Changes to a nanobody against a Rhodothermus BON domain-containing protein

The target, a BON domain-containing protein from Rhodothermus: MTLGHSPSPSHTASDHALALRLARVLEQIPACAIHVYVVEGHVTLCGRVASEDVLTQLLERVRTTPGVRSVKSSVHVLSTTPPISPLGI

The starting nanobody, numbered sequentially rather than by an antibody scheme: QVQLQESGGGLVQAGGSLRLSCAASGTSISTNTMGWYRQAPGKQREWVAGITSGGIRLYADFVKGRFTISRDNAKNTVFLQMNSLKPEDTAVYYCNRFDEELDEPSFPWGKGTQVTVSS

Backbone model:
């Protein structure tokens, strides 16, 4: 009972559908080790990306996906960022 | 005929670990989004985790950090590594293919594998 008929009571079914929409969006982005957690439209992302430009693109795509109410990100930019901190952490 | 065979369940004490397997026959799963679901007595079956053909891993919030989904396409098998198990994880666990066009699981359900976590 999931197709277009799950207003408030079936949060897990709605979360699953949102997670899959996000997965389709994220597969278009060159990123690695991405894990997505969803509860009631609140999205947590973990993983790594190669550059700040990719991170900005990823977060914008996630925020604009239908059903997303908020985004918390633990996605980090990897070693190719050349600031004083050599590993970007 | 597609058949799914879940295995790897058992009785384990709280804090313990189990690794579930889901072997598929009758079709290749490599191009499919696969998922794990669970059903405790008296409750509806609920989604636990998913993995897309592209390797994006998806989780319901209640298992964040404790379970990891993976797949081995050469063995036509999906896995669920369950760590830090709690009594509330006690359920029959099932795998299935998620049909993204229908937004629902689409293969015949297997028998599942029982996970029982004692305190």
């Amino acid at each position: 009972m999931t197709l277009g008929h799950s207003p408030s009571p079936s949060h897990t079914a709605s979360d699953h559908a949102l997670a899959l929409r996000l997965a389709r969006v994220l597969e278009q982005i060159p990123a690695c080790a991405i894990h997505v957690y969803v509860v009631e439209g609140h999205v947590t992302l973990c993983g790594r990306v190669a550059s700040e430009d990719v991170l900005t693109q990823l977060l914008e795509r996630v925020r604009t996906t239908p059903g997303v109410r908020s985004v918390k990100s633990s996605v980090h930019v990897l070693s190719t960022t050349p600031p004083i901190s050599p590993l970007g952490i | 005929q597609v058949q799914l065979q879940e295995s790897g369940g058992g009785l384990v004490q709280a804090g313990g670990s189990l690794r579930l397997s889901c072997a598929a026959s009758g079709t290749s799963i490599s191009t499919n989004t696969m998922g794990w679901y669970r059903q405790a007595p008296g409750k509806q079956r609920e989604w636990v985790a998913g993995i897309t053909s592209g390797g994006i891993r998806l989780y319901a919030d209640f298992v964040k950090g404790r379970f990891t989904i993976s797949r081995d396409n050469a063995k036509n098998t999906v896995f669920l590594q369950m760590n830090s198990l709690k009594p509330e994880d006690t359920a029959v666990y099932y795998c299935n293919r998620f049909d993204e066009e229908l937004d629902e699981p689409s293969f015949p359900w297997g028998k599942g594998t029982q996970v029982t976590v004692s305190s």

All structures and binding outcomes here are computed predictions, not laboratory measurements.

1. What happens on changing binder tyrosine 59 to glutamate and phenylalanine 98 to tyrosine? The pair is predicted to be very damaging. In the starting design, Tyr59 lies against target His35 and Tyr37 and pairs its backbone with target Val36, while Phe98 rests on target His16 and Leu20. The variant cannot be placed reliably. Added polarity at either site may be responsible, and the starting design remains the current lead.

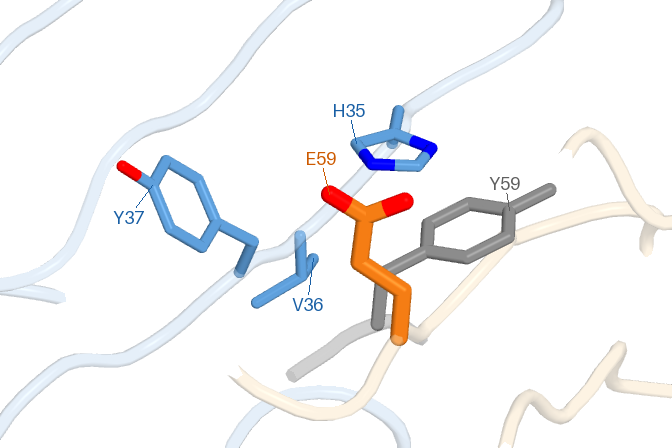
Tyrosine 59 to glutamate, with the old side chain gray, the new one orange, and target His35, Val36 and Tyr37 blue. Dashes in these pictures mark polar contacts in a single prediction; the text goes by what most predictions agree on, which may be fewer bonds.

2. How does changing isoleucine 56 to aspartate, in the binder's CDR2 loop, fare? It gives a better predicted binder, which becomes the current lead. Asp56 keeps isoleucine's contact with target Leu26, and also touches target Ile34 and hydrogen-bonds to its backbone. The binder shifts: its Thr33 replaces Thr52 in bonding to target Glu27, Thr52 meets target Ala23, and Leu58 reaches target Leu22. Either the new bond or the shift could explain the gain.

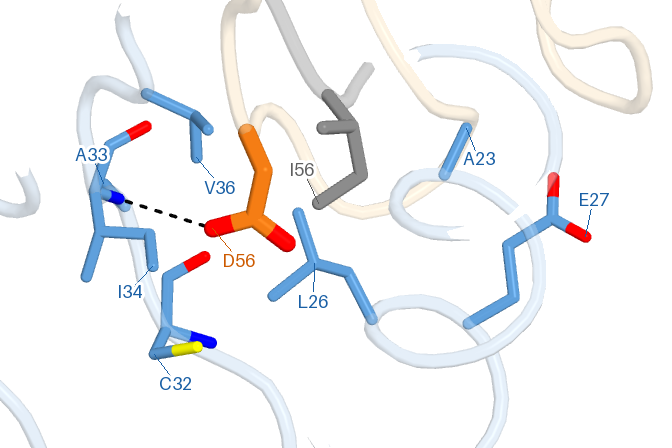
Isoleucine 56 to aspartate, with target Leu26, Glu27, Ile34 and their neighbours.

3. What about aspartate 99 to asparagine, in the binder's CDR3? The predicted effect is strongly negative. Asp99 hydrogen-bonds through its backbone to target His16, whereas the variant has no dependable placement. Asparagine offers the same backbone, so that contact does not explain the loss.

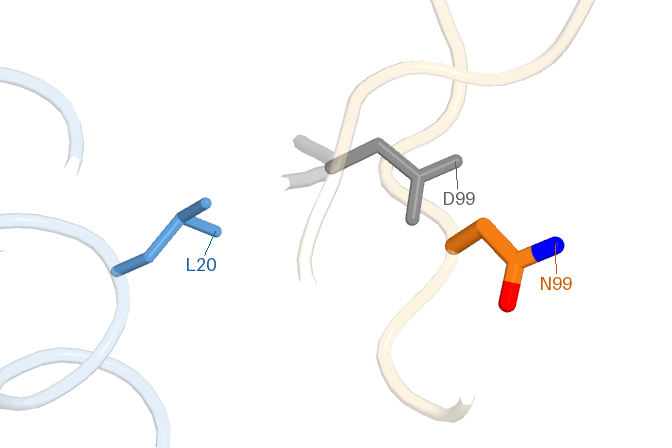
Aspartate 99 to asparagine, overlaid on the earlier pose, with target Leu20.

4. What follows from changing binder tyrosine 59 to valine? The variant is far inferior by the score. In the current lead, Tyr59 leans on target Tyr37 and makes backbone hydrogen bonds with Val36 and Val38 of the target's strand. With valine, no convincing complex emerges, perhaps because the broad ring is needed to steady that pairing.

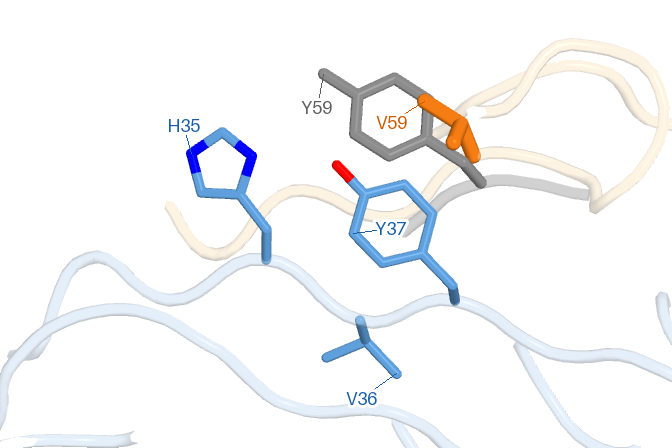
Tyrosine 59 to valine, overlaid on the earlier pose, with target His35, Val36 and Tyr37.

5. How does the binder respond to changing leucine 58 to methionine and glutamate 100 to tyrosine? Together they are predicted to be very harmful. Leu58 nestles among target Ala19, Leu22, Ala23 and Val36, and Glu100 touches target Leu20 and forms a salt bridge with Arg24. The variant's position is uncertain. Losing a branched shape, a negative charge or both could be the cause.

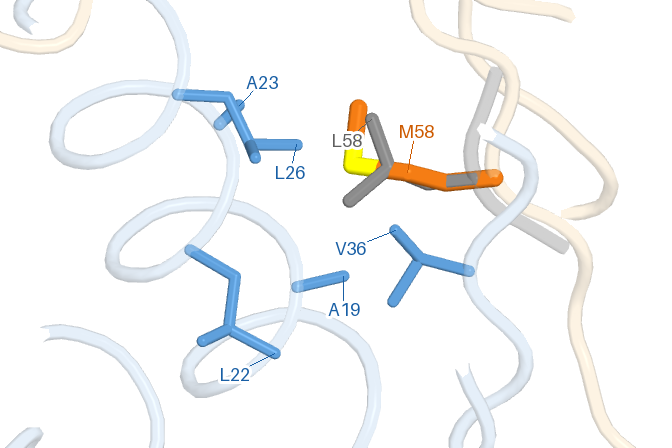
Leucine 58 to methionine, overlaid on the earlier pose, with target Ala19, Leu22, Ala23, Leu26 and Val36.

6. What does asparagine 32 to tyrosine do in the binder's CDR1? It is predicted to be advantageous, and joins Asp56 in the current lead. Neither residue makes lasting contact with the target. Elsewhere, binder Ser53 gains backbone and side-chain hydrogen bonds to target Glu27, while binder Asp99 loses its bond to target His16. The benefit seems indirect, possibly through the arrangement of the loops.

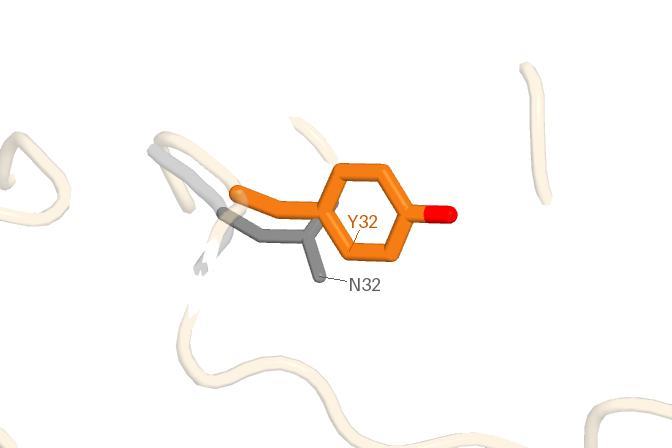
Asparagine 32 to tyrosine, with no target residue near enough to draw.

7. What comes of changing binder threonine 33 to asparagine? The result is a much poorer predicted binder. Thr33 hydrogen-bonds to target Glu27, and the variant finds no clear position. Asparagine can also donate a hydrogen bond, but its longer reach may not suit this spot.

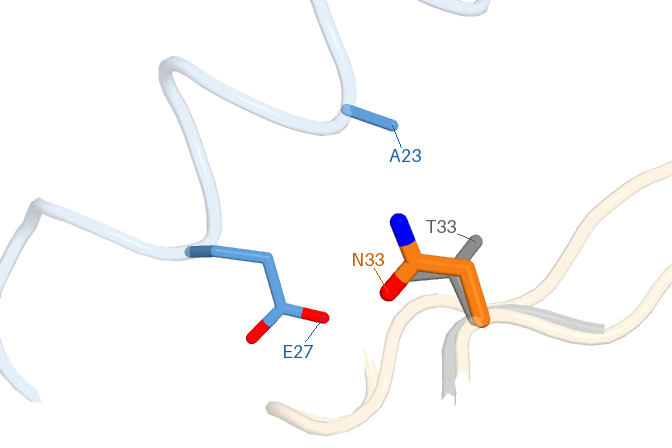
Threonine 33 to asparagine, overlaid on the earlier pose, with target Ala23 and Glu27.

8. What if binder leucine 58 to methionine is combined with aspartate 99 to threonine? The predicted effect is strongly negative. Leu58 sits among target Ala19, Leu22, Ala23, Leu26 and Val36, and Asp99 only grazes target Leu20. The variant docks differently, with Met58 against target Pro66 and Gly67 and the Thr99 backbone bonded to target Arg61. Neither change can be blamed alone.

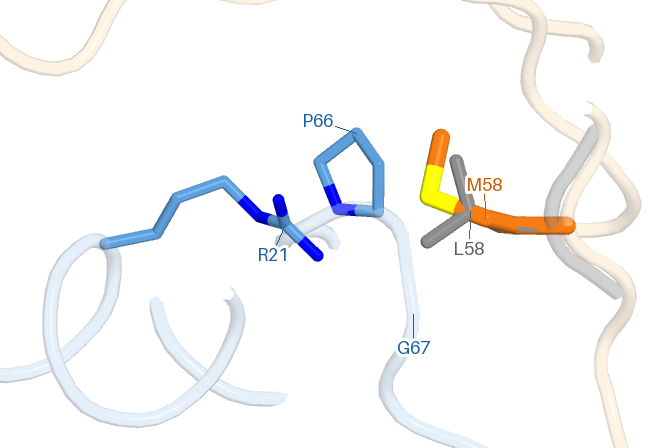
Leucine 58 to methionine, with the old binder overlaid on the new pose beside target Arg21, Pro66 and Gly67.

9. How does binder leucine 58 to alanine turn out? It is predicted to be very damaging. Leucine spans the nonpolar surface between the target's helix and Val36 on its strand, and with alanine no trustworthy pose is found. A lone methyl group probably leaves too much of that space empty.

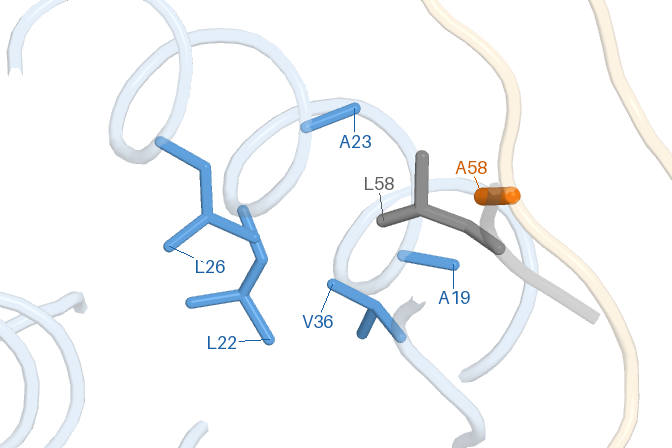
Leucine 58 to alanine, with target Ala19, Leu22, Ala23, Leu26 and Val36.

10. What is the effect of binder aspartate 99 to glycine? The variant is far inferior by the score. Asp99 merely brushes target Leu20, yet replacing it leaves the complex unresolved. Direct contacts do not account for this; aspartate may help shape CDR3, which would also fit the asparagine result.

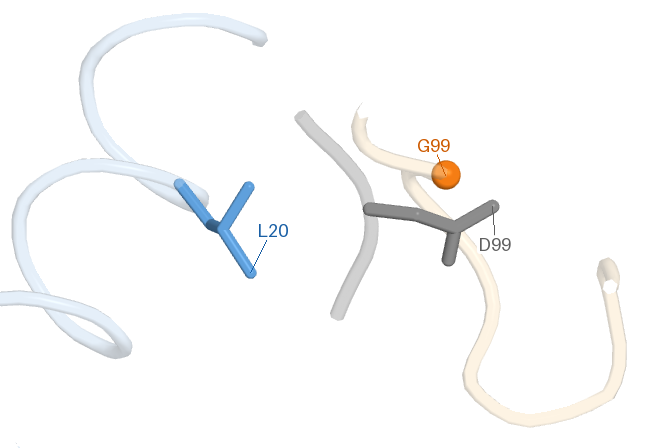
Aspartate 99 to glycine, overlaid on the earlier pose, with target Leu20.

11. What about binder aspartate 56 to arginine? This is predicted to be very harmful. Asp56 contacts target Leu26, Cys32 and Ile34 and bonds to the Ile34 backbone. Arg56 still touches Leu26 but bonds to the backbones of target Leu26 and Ile29. Binder Thr33 loses its bond to target Glu27, and binder Phe98 leaves target Ala23, suggesting that the long side chain disturbs the wider fit.

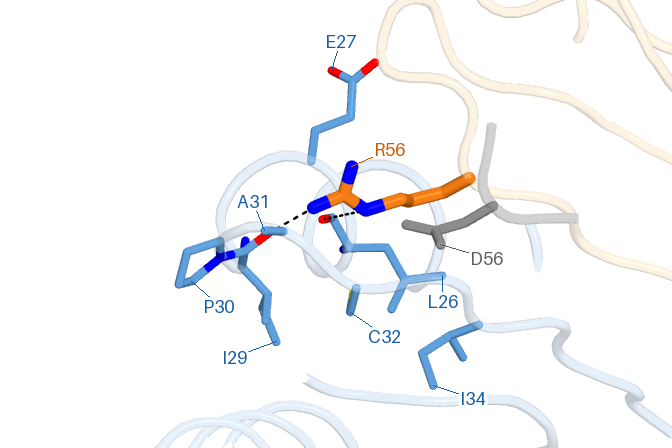
Aspartate 56 to arginine, with target Leu26, Ile29, Cys32, Ile34 and their neighbours.

12. How does changing binder glutamate 100 to isoleucine fare? It yields a much poorer predicted binder. In the current lead, Glu100 only skims target Leu20 and Arg24, and the variant cannot be docked with confidence. Glu100 forms a salt bridge with Arg24 in earlier designs, so lost charge attraction is a plausible reason.

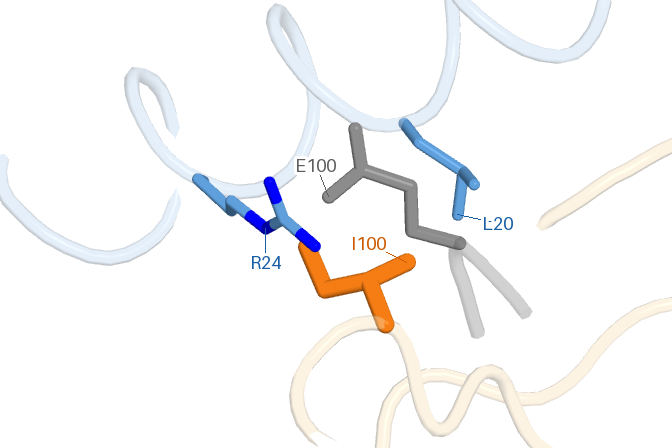
Glutamate 100 to isoleucine, overlaid on the earlier pose, with target Leu20 and Arg24.

13. What happens with binder phenylalanine 98 to isoleucine? The predicted effect is strongly negative. The ring covers His16, Ala19, Leu20 and Ala23 on the target's helix, while the variant lacks a well-defined pose. Isoleucine is also hydrophobic, so the ring's size and flatness probably matter.

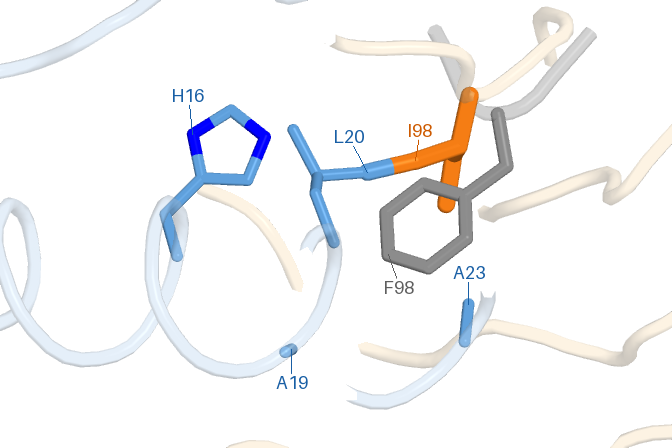
Phenylalanine 98 to isoleucine, with target His16, Ala19, Leu20 and Ala23.

14. What do binder threonine 33 to glutamate and serine 53 to tyrosine do together? They are predicted to be very damaging. Both original residues hydrogen-bond to target Glu27, and no reliable arrangement replaces theirs. Glutamate could repel Glu27 and tyrosine could crowd it, but the trial cannot separate these effects.

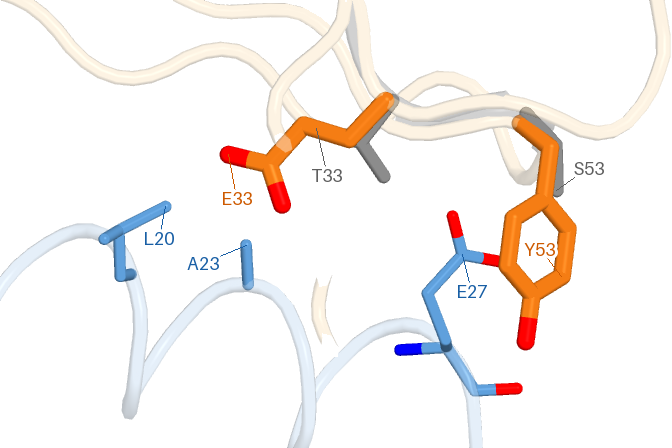
Threonine 33 to glutamate and serine 53 to tyrosine, overlaid on the earlier pose, with target Leu20, Ala23 and Glu27.

15. What results from binder leucine 58 to aspartate? The variant is far inferior by the score. Leucine's contacts with the target's helix and Val36 give way to a different pose, in which Asp58 forms a salt bridge with target Arg69. Burying a charge in the original nonpolar site is probably too costly.

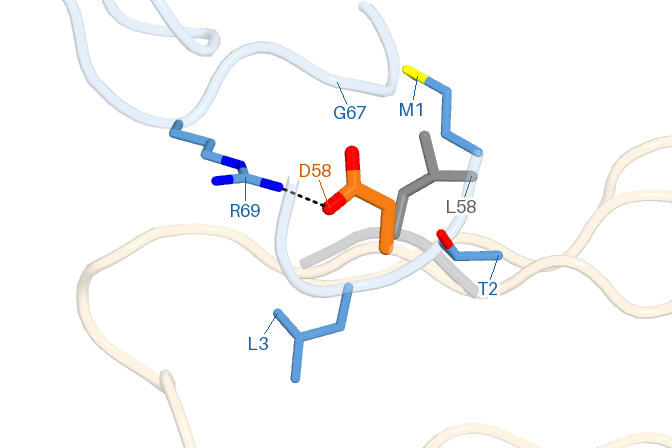
Leucine 58 to aspartate, with the old binder overlaid on the new pose beside target Met1, Thr2, Leu3, Gly67 and Arg69.

16. How does binder aspartate 56 to isoleucine turn out? It is predicted to be helpful, and the current lead now differs from the start only by Tyr32. Ile56 gives up the bond to target Ile34 and the contact with Cys32, lying instead against Leu26, Ala31 and Ile34. Binder Tyr59 regains target His35, while binder Leu58 loses target Leu22 and Leu26. Isoleucine suits these nonpolar neighbours, yet trial 2 favors the opposite change. Tyr32 may alter the preference, but the contacts do not settle it.

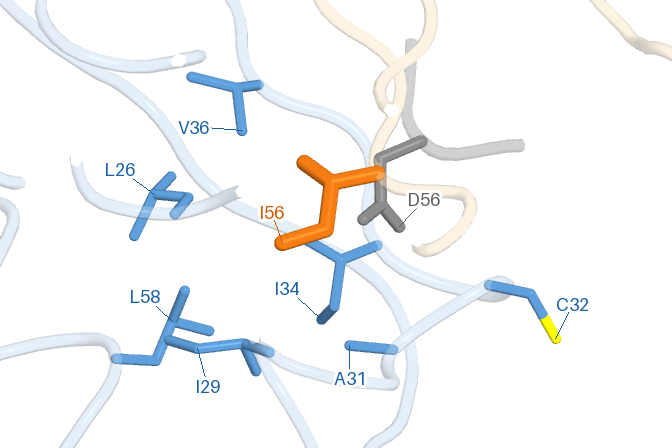
Aspartate 56 to isoleucine, with target Leu26, Ala31, Cys32, Ile34 and their neighbours.

17. What does glycine 54 to alanine do in the binder's CDR2? It gives a poorer predicted binder. Gly54 lightly touches target Glu27 and the stretch from Ile29 to Cys32, whereas Ala54 brushes only Glu27. Binder Asp61 gains a backbone bond to target Val38, but the added methyl may restrict the loop's shape.

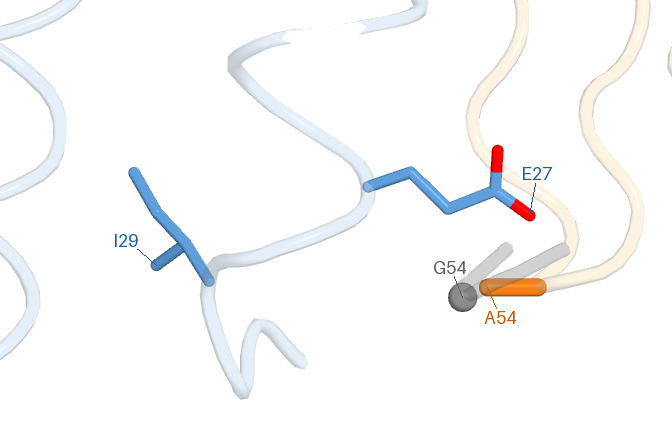
Glycine 54 to alanine, with target Glu27 and Ile29.

18. What follows from binder glycine 55 to threonine with leucine 58 to isoleucine? The variant is superior by the score and becomes the current lead. Gly55 only grazes target Ala31, Cys32 and Ile34. Thr55 bonds through its backbone to target Glu27, bonds through its hydroxyl to the Cys32 backbone, and rests on Ala33. Ile58 keeps leucine's contacts with target Ala19 and Val36 and adds Leu20. As the pose shifts, binder Thr52 trades target Ala23 for a bond to Glu27, and binder Ile56 moves from target Ala31 and Ile34 to Ala23 and Glu27. This trial alone cannot divide the credit.

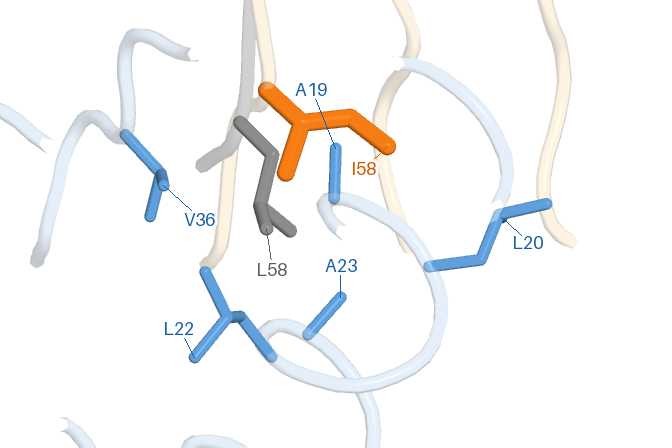
Leucine 58 to isoleucine, with target Ala19, Leu20, Leu22, Ala23 and Val36.

19. What comes of changing binder threonine 55 to glycine? It is predicted to be very harmful, so Thr55 stays. Threonine's bonds to target Glu27 and Cys32 and its contact with Ala33 dwindle to a faint touch on Glu27, although the backbone of binder Gly54 now bonds to that residue. Since Ile58 is unchanged, this isolates Thr55 as important in this design, probably through its hydroxyl bond and packing.

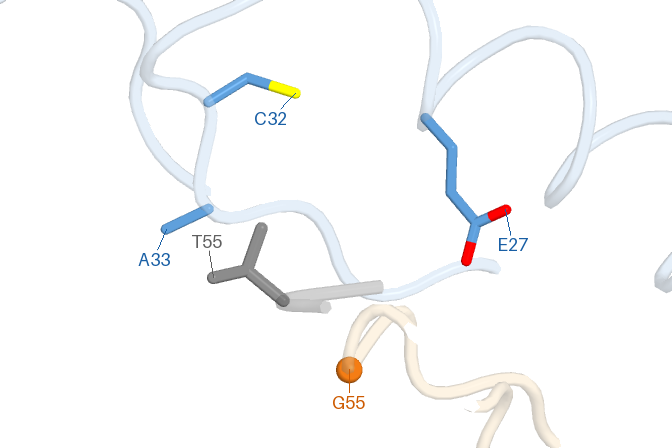
Threonine 55 to glycine, with target Glu27, Cys32 and Ala33.

The best design overall comes from trial 18 and carries asparagine 32 to tyrosine, glycine 55 to threonine and leucine 58 to isoleucine. It is a far better predicted binder than the start, with a confidently modelled interface.

Its sequence: QVQLQESGGGLVQAGGSLRLSCAASGTSISTYTMGWYRQAPGKQREWVAGITSGTIRIYADFVKGRFTISRDNAKNTVFLQMNSLKPEDTAVYYCNRFDEELDEPSFPWGKGTQVTVSS

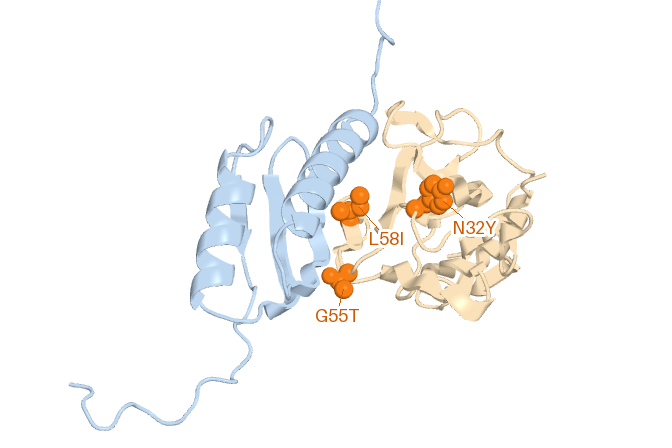
The whole final complex, with the target pale blue, the binder pale orange and the side chains that differ from the start as orange spheres.

What does this target want from a binder? The predictions favor backbone pairing along its strand, with binder Arg57, Tyr59 and Asp61 bonding to target Ile34, Val36 and Val38, and the Tyr59 ring lying on target His35 and Tyr37. Against the target's helix, they favor the binder's aromatic Tyr37, Trp47 and Phe98, along with leucine or isoleucine at 58. Isoleucine also suits binder position 56, though its advantage over aspartate appears to depend on context.

For polar contacts, the predictions favor small hydroxyl-bearing residues near target Glu27 and Cys32, here binder Thr52 and Thr55, and acidic partners for target Arg24, here binder Glu100 and Asp103. Binder Tyr32, Gly54 and Asp99 are preferred despite little direct contact. The predictions argue against a tiny or charged residue at binder position 58, removing the rings at 59 or 98, arginine at 56, asparagine at 33, and giving up the acidic side chains at 99 or 100.